# Side-chain replacements in a minibinder for PTS Man IIB

The starting design is a 76-residue minibinder that lays two helices against its target, PTS Man IIB from Bacillota.

Target sequence: MISHYRVDMRVVHGQTTTILKKKFPLNSIIVIDDEIAKDKQMIRLYANTVSGGIKVIVLNTERGFANLKKAEDSKLNYFIIMKTPLTMKKLIQMGYKFKGVVTIGQQFIRDDAPSYLKSVGNTEDEWEAIEYSHNHGTNIVFDPSCKFENISYEKAKTEHDKVMNS

Starting design: EIEEIKEEFIEDFKDQIKNFISSVRTALEIVKETTSFDPSSFILRKKLFNFLVAYLEDIFELFEDFFEEIEEVLEE

Helix 1 runs from target Lys22 past Thr18 and Thr49 to Arg44, with acidic side chains at either end. Helix 2 rests Phe51 on target Leu45, Tyr46 and Thr49, and forms salt bridges with target Asp39, Arg10 and Lys147.

All structures and binding effects here are predictions from computer-generated interfaces, not measurements. Each mutant is compared with the parent sequence, the best design so far. Residues belong to the binder unless marked as the target's.

## Glu61→Gln + Glu68→Asp

What follows from neutralizing one glutamate and shortening another?

Predicted binding is about the same, and the parent sequence stays. Position 61 only grazes the target in either form. The shorter Asp68 loses the salt bridge to target Lys147, which therefore seems dispensable.

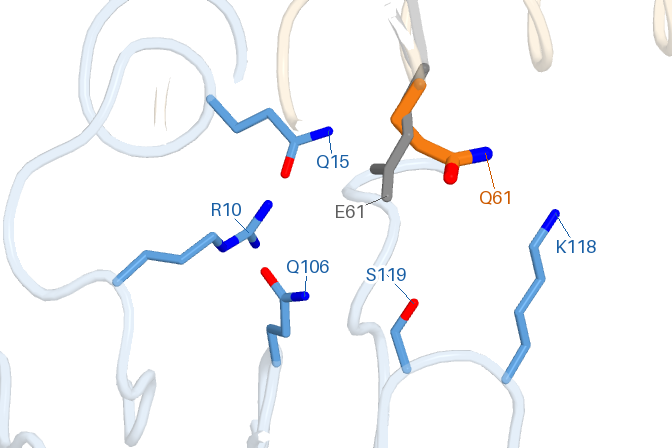
Glu61→Gln near target Arg10, Gln15 and Lys118, with the old side chain gray, the new one orange and target residues blue. In every panel, a dashed line is a polar contact in that particular model; a bond that most other predictions lack is treated as absent in the text.

## Thr26→Tyr + Asp58→Trp

How do aromatic rings fare on both helices?

They are predicted to impair binding greatly. Tyr26 keeps threonine's packing but hydrogen-bonds to target Arg44 instead of Asn48. Trp58 leaves target Arg10 and His13 for Gly14, Gln15 and Ile19. Glu11 and Ile30 also lose contacts, so the added bulk may displace the binder.

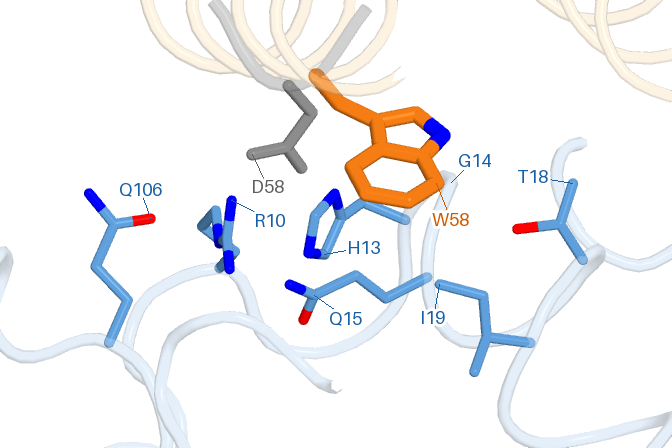
Asp58→Trp beside target Arg10, His13, Gly14, Gln15 and Ile19.

## Phe51→Val + Tyr55→Asn

What if helix 2 gives up these rings?

Modelled binding barely moves, so neither replacement is kept. Val51 still packs against target Leu45 and Tyr46 but misses Thr49, while Asn55 loses tyrosine's packing. New bonds from Asp15 to target Thr18 and Lys21 may compensate.

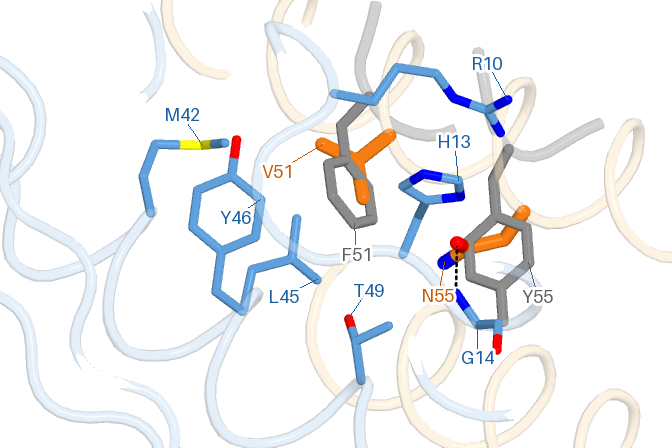
Phe51→Val and Tyr55→Asn among target Gly14, Leu45, Tyr46 and Thr49.

## Ile30→His + Phe51→Thr

Can more polar side chains fill these positions?

A severe impairment of binding is predicted. Ile30 had lain against target Gln41 and Arg44, and Phe51 against the patch around target Leu45. The mutant has no reliable modelled placement, so lost hydrophobic packing is only a possible explanation.

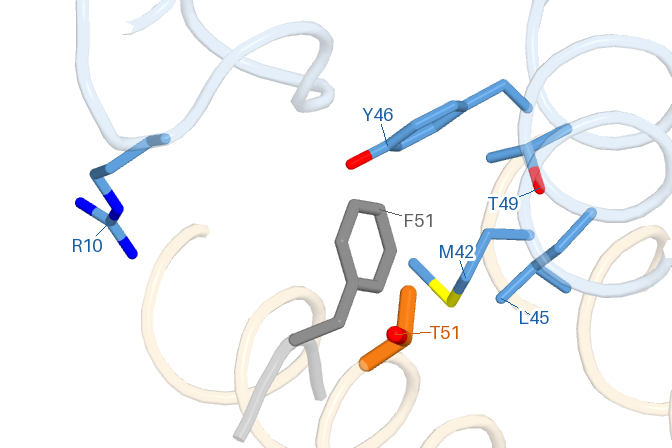
Phe51→Thr with target Leu45, Tyr46 and Thr49.

## Glu29→Pro + Asp58→Asn

What does removing these negative charges do?

It is predicted to impair binding sharply. Pro29 loses the salt bridge to target Arg44, and Asn58 loses the one to target Arg10, lying against His13 and Gly14. Proline may also distort helix 1, although its effect is not isolated.

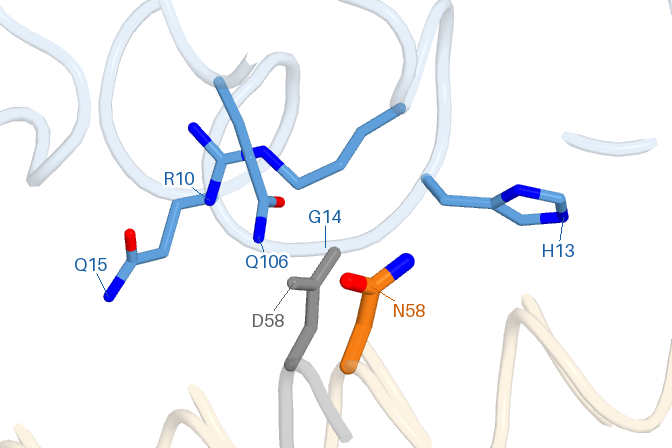
Asp58→Asn near target Arg10, His13 and Gly14.

## Glu11→Asp + Asp12→Gln

How does the binder respond to changes opposite target Lys22?

Predicted binding holds level, leaving the parent sequence in place. Asp11 preserves the salt bridge, while Gln12 trades its own for packing on target Ile19. The remaining acid apparently suffices.

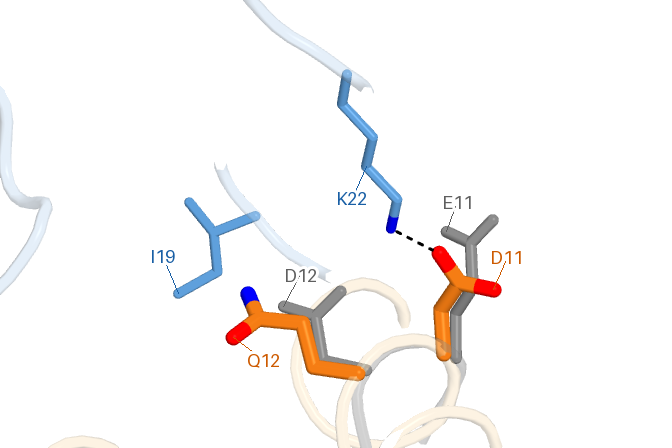
Glu11→Asp and Asp12→Gln beside target Ile19 and Lys22.

## Asn19→Phe + Leu48→Val

What comes of a ring at 19 and a shorter branch at 48?

The pair is predicted to impair binding. Asn19 had packed on target Thr49 and hydrogen-bonded to Ser51; Phe19 touches target Thr17 and Ser51 without that bond. Val48 packs on target Leu45, which leucine only brushed. The hydroxyl-rich surface facing position 19 may prefer a polar partner.

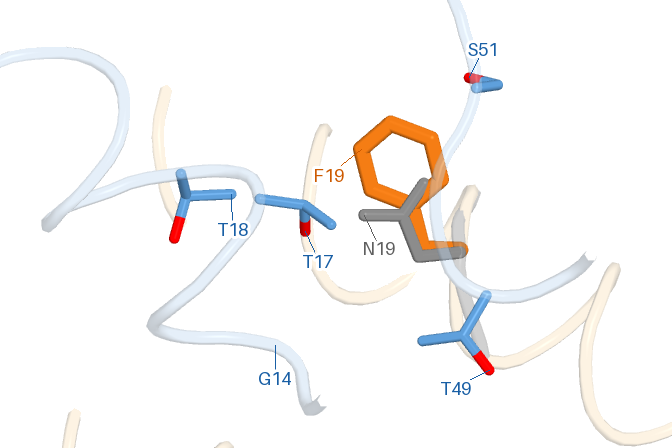
Asn19→Phe among target Thr17, Thr49 and Ser51.

## Ser23→Leu + Glu61→Thr

How does leucine compare with serine midway along helix 1?

This mutant is predicted to impair binding heavily. Leu23 exchanges a hydrogen bond to target Thr49 for packing on Leu45, and Thr26 loses its bond to target Asn48. Position 61 remains marginal, so crowding at 23 is a plausible cause.

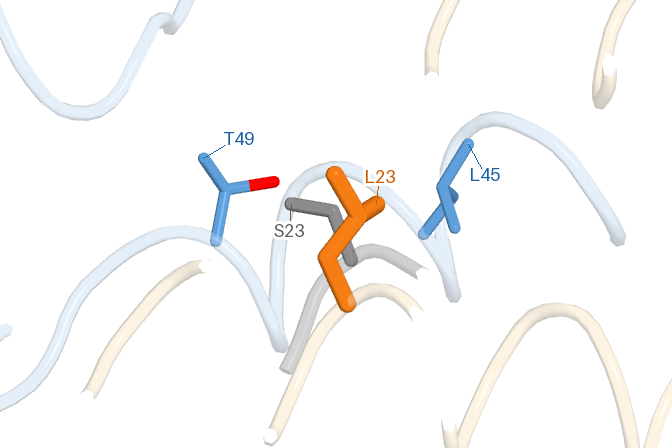
Ser23→Leu beside target Leu45 and Thr49.

## Ser23→Asp + Leu44→Tyr

What happens with an acid at 23 and a phenol at 44?

The prediction is greatly impaired binding. Asp23 hydrogen-bonds to target Asn48 as well as Thr49. Tyr44 extends leucine's contact with target Gln41 to Asp39 and Met42. However, Glu11, Asn19 and Ser22 lose polar bonds, suggesting that the local gains unsettle helix 1.

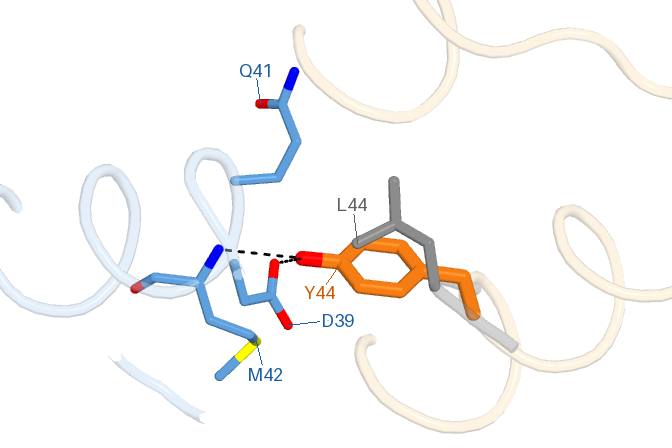
Leu44→Tyr with target Asp39, Gln41 and Met42.

## Ile30→His + Glu61→Trp

Does histidine at 30 behave differently with another partner?

Again, binding is predicted to be badly impaired. No dependable arrangement emerges, so new contacts cannot be read. Sharing this result with the earlier His30 mutant casts suspicion on losing isoleucine's packing against target Gln41 and Arg44, without clearing Trp61.

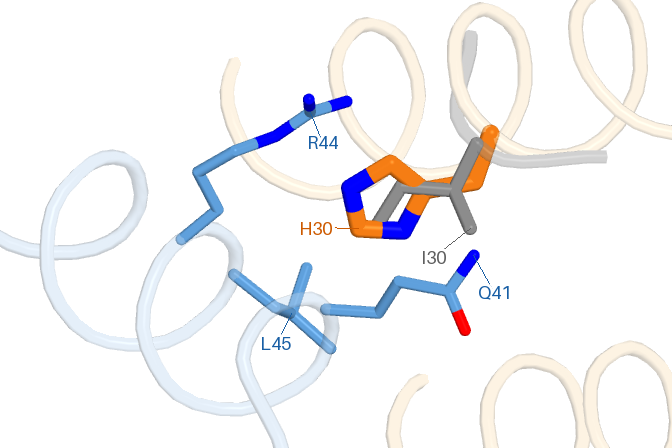
Ile30→His near target Gln41, Arg44 and Leu45.

## Ser23→Asn + Leu62→Ile

Does a neutral amide suit position 23?

These replacements are predicted to impair binding substantially. Asn23 loses the hydrogen bond to target Thr49, and Ile62 loses leucine's faint contact with target Gln15. Ser22 also releases the backbone of target Asn48. Leucine, aspartate and asparagine are all larger than serine, suggesting limited room at 23, though none is tested alone.

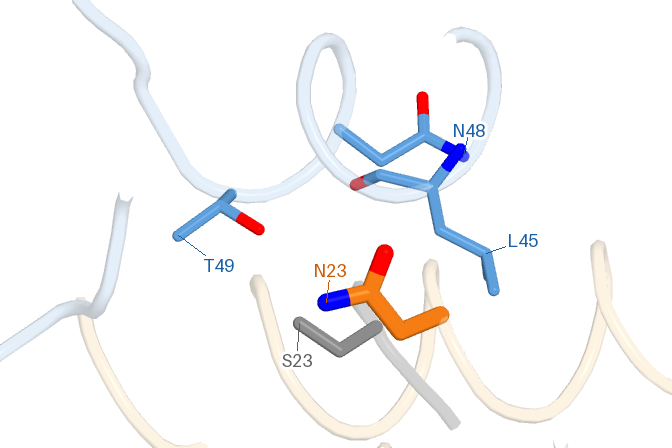
Ser23→Asn near target Leu45, Asn48 and Thr49.

## Phe51→Val + Glu68→Trp

How does valine at 51 fare alongside tryptophan at 68?

Together they are predicted to impair binding. Val51 retains only target Leu45 from phenylalanine's patch, and Trp68 gives up target Lys147 without finding a lasting partner. Earlier mutants tolerated Val51 and the loss of that salt bridge separately, so the cause is unclear.

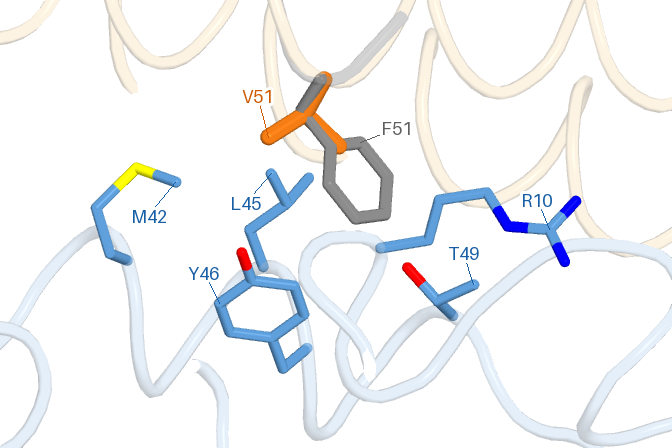
Phe51→Val facing target Leu45, Tyr46 and Thr49.

## Gln16→Met + Asp58→Ser

What results from a nonpolar chain at 16 and a small hydroxyl at 58?

The combination is predicted to improve binding and becomes the parent sequence. Met16 keeps glutamine's packing on target Gly14 and Gln15 and adds Thr18. Ser58 gives up aspartate's bonds to target Arg10 and His13, so these are evidently not essential. Asp12 gains contact with target Thr18, and Asp15 with target Thr18 and Lys21. Helix 1 may sit more snugly, but neither replacement can be credited alone.

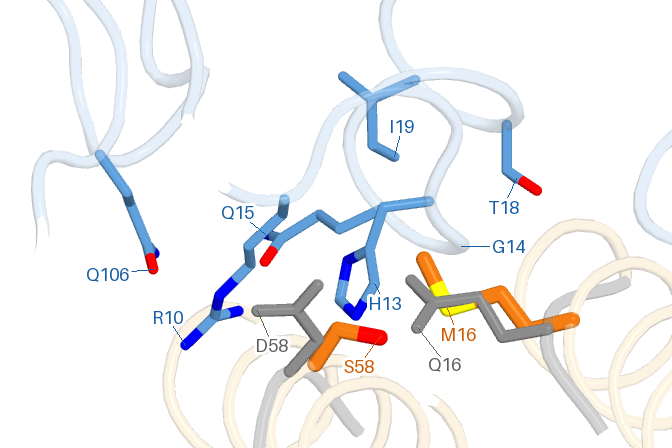
Gln16→Met and Asp58→Ser among target Arg10, His13, Gly14, Gln15 and Thr18.

## Asp12→Ser + Leu48→Phe

What about a neutral residue at 12 and a ring at 48?

Relative to the new parent sequence, they are predicted to impair binding. Ser12 loses packing on target Thr18 and reduces the Lys22 salt bridge to a hydrogen bond. Phe48 packs more closely on target Met42 and Leu45. Glu8 also releases target Lys22, so unlike the Gln12 mutant, this one may leave the lysine without an acidic partner.

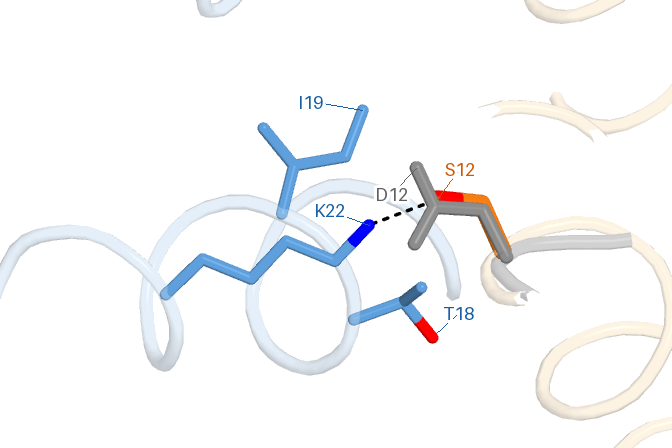
Asp12→Ser beside target Thr18 and Lys22.

## Asn19→Gln + Ser22→Asn

What do longer polar side chains do here?

They are predicted to improve binding, and both pass into the parent sequence. Gln19 still packs on target Thr49 but hydrogen-bonds to Thr17 and Thr18 instead of Ser51. Asn22 moves serine's backbone bond from target Asn48 to Thr49 and packs there. Ser23 swaps its bond to target Thr49 for packing. The amides' extra reach probably suits these threonines.

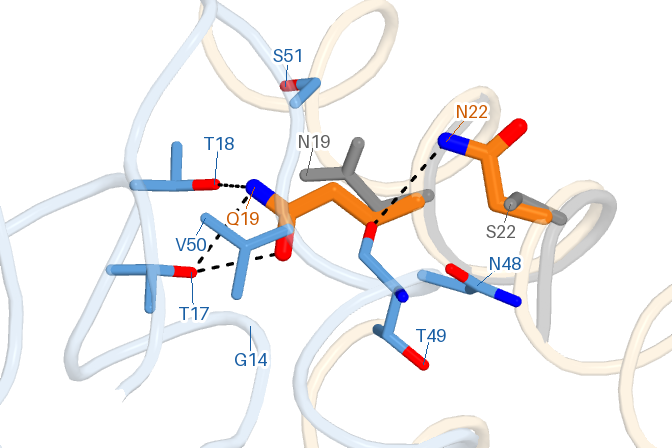
Asn19→Gln and Ser22→Asn among target Thr17, Thr18, Asn48, Thr49 and Ser51.

## Asp15→Glu + Ala54→Phe

How do a longer acid and an added ring perform?

Predicted binding is essentially unchanged, and the parent sequence stands. Glu15 keeps its links to target Lys21 and Ser51, but it and Gln19 lose hydrogen bonds to target Thr18. Phe54 packs on target Arg10 and Phe108, where alanine made little contact, perhaps offsetting the loss.

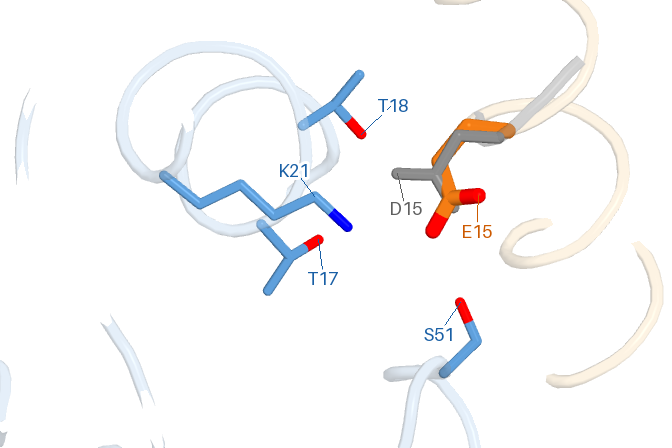
Asp15→Glu with target Thr18, Lys21 and Ser51.

## What this target wants from a binder

The best design carries Gln16→Met + Asn19→Gln + Ser22→Asn + Asp58→Ser. It is predicted to bind far better than the start, with a confidently modelled interface.

Final design: EIEEIKEEFIEDFKDMIKQFINSVRTALEIVKETTSFDPSSFILRKKLFNFLVAYLESIFELFEDFFEEIEEVLEE

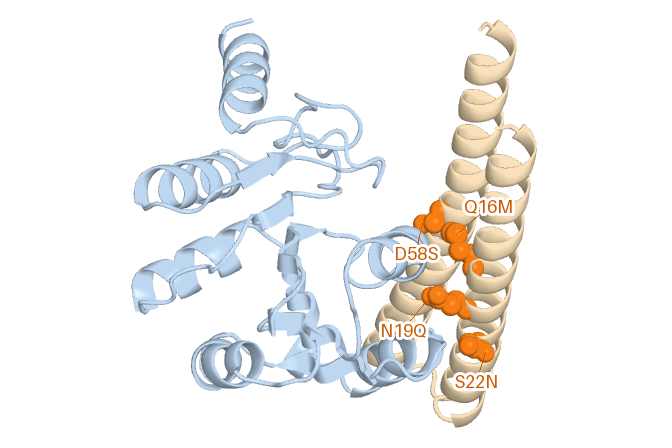
The whole final complex, with the target pale blue, the binder pale orange and the changed side chains as orange spheres.

On helix 1, the predictions favor methionine at 16 against target Gly14 and Thr18, paired with serine at 58 on helix 2. They also favor amides at 19 and 22 for target Thr17, Thr18 and Thr49, small residues at 23 and 26, and isoleucine at 30. Acids at 8, 12 and 15 meet target Lys22 and Lys21, while those at 29 and 33 meet target Arg44.

On helix 2, a hydrophobic residue at 51 covers target Leu45, and Lys47 pairs with target Asp39. Glu61 now engages target Arg10. The ring at 55 and the salt bridge at 68 appear less critical.

Although every replacement is tested with a partner, the predictions argue against enlarging 23, putting rings at 19 or 26, introducing Pro29 or His30, and leaving target Lys22 without an acid.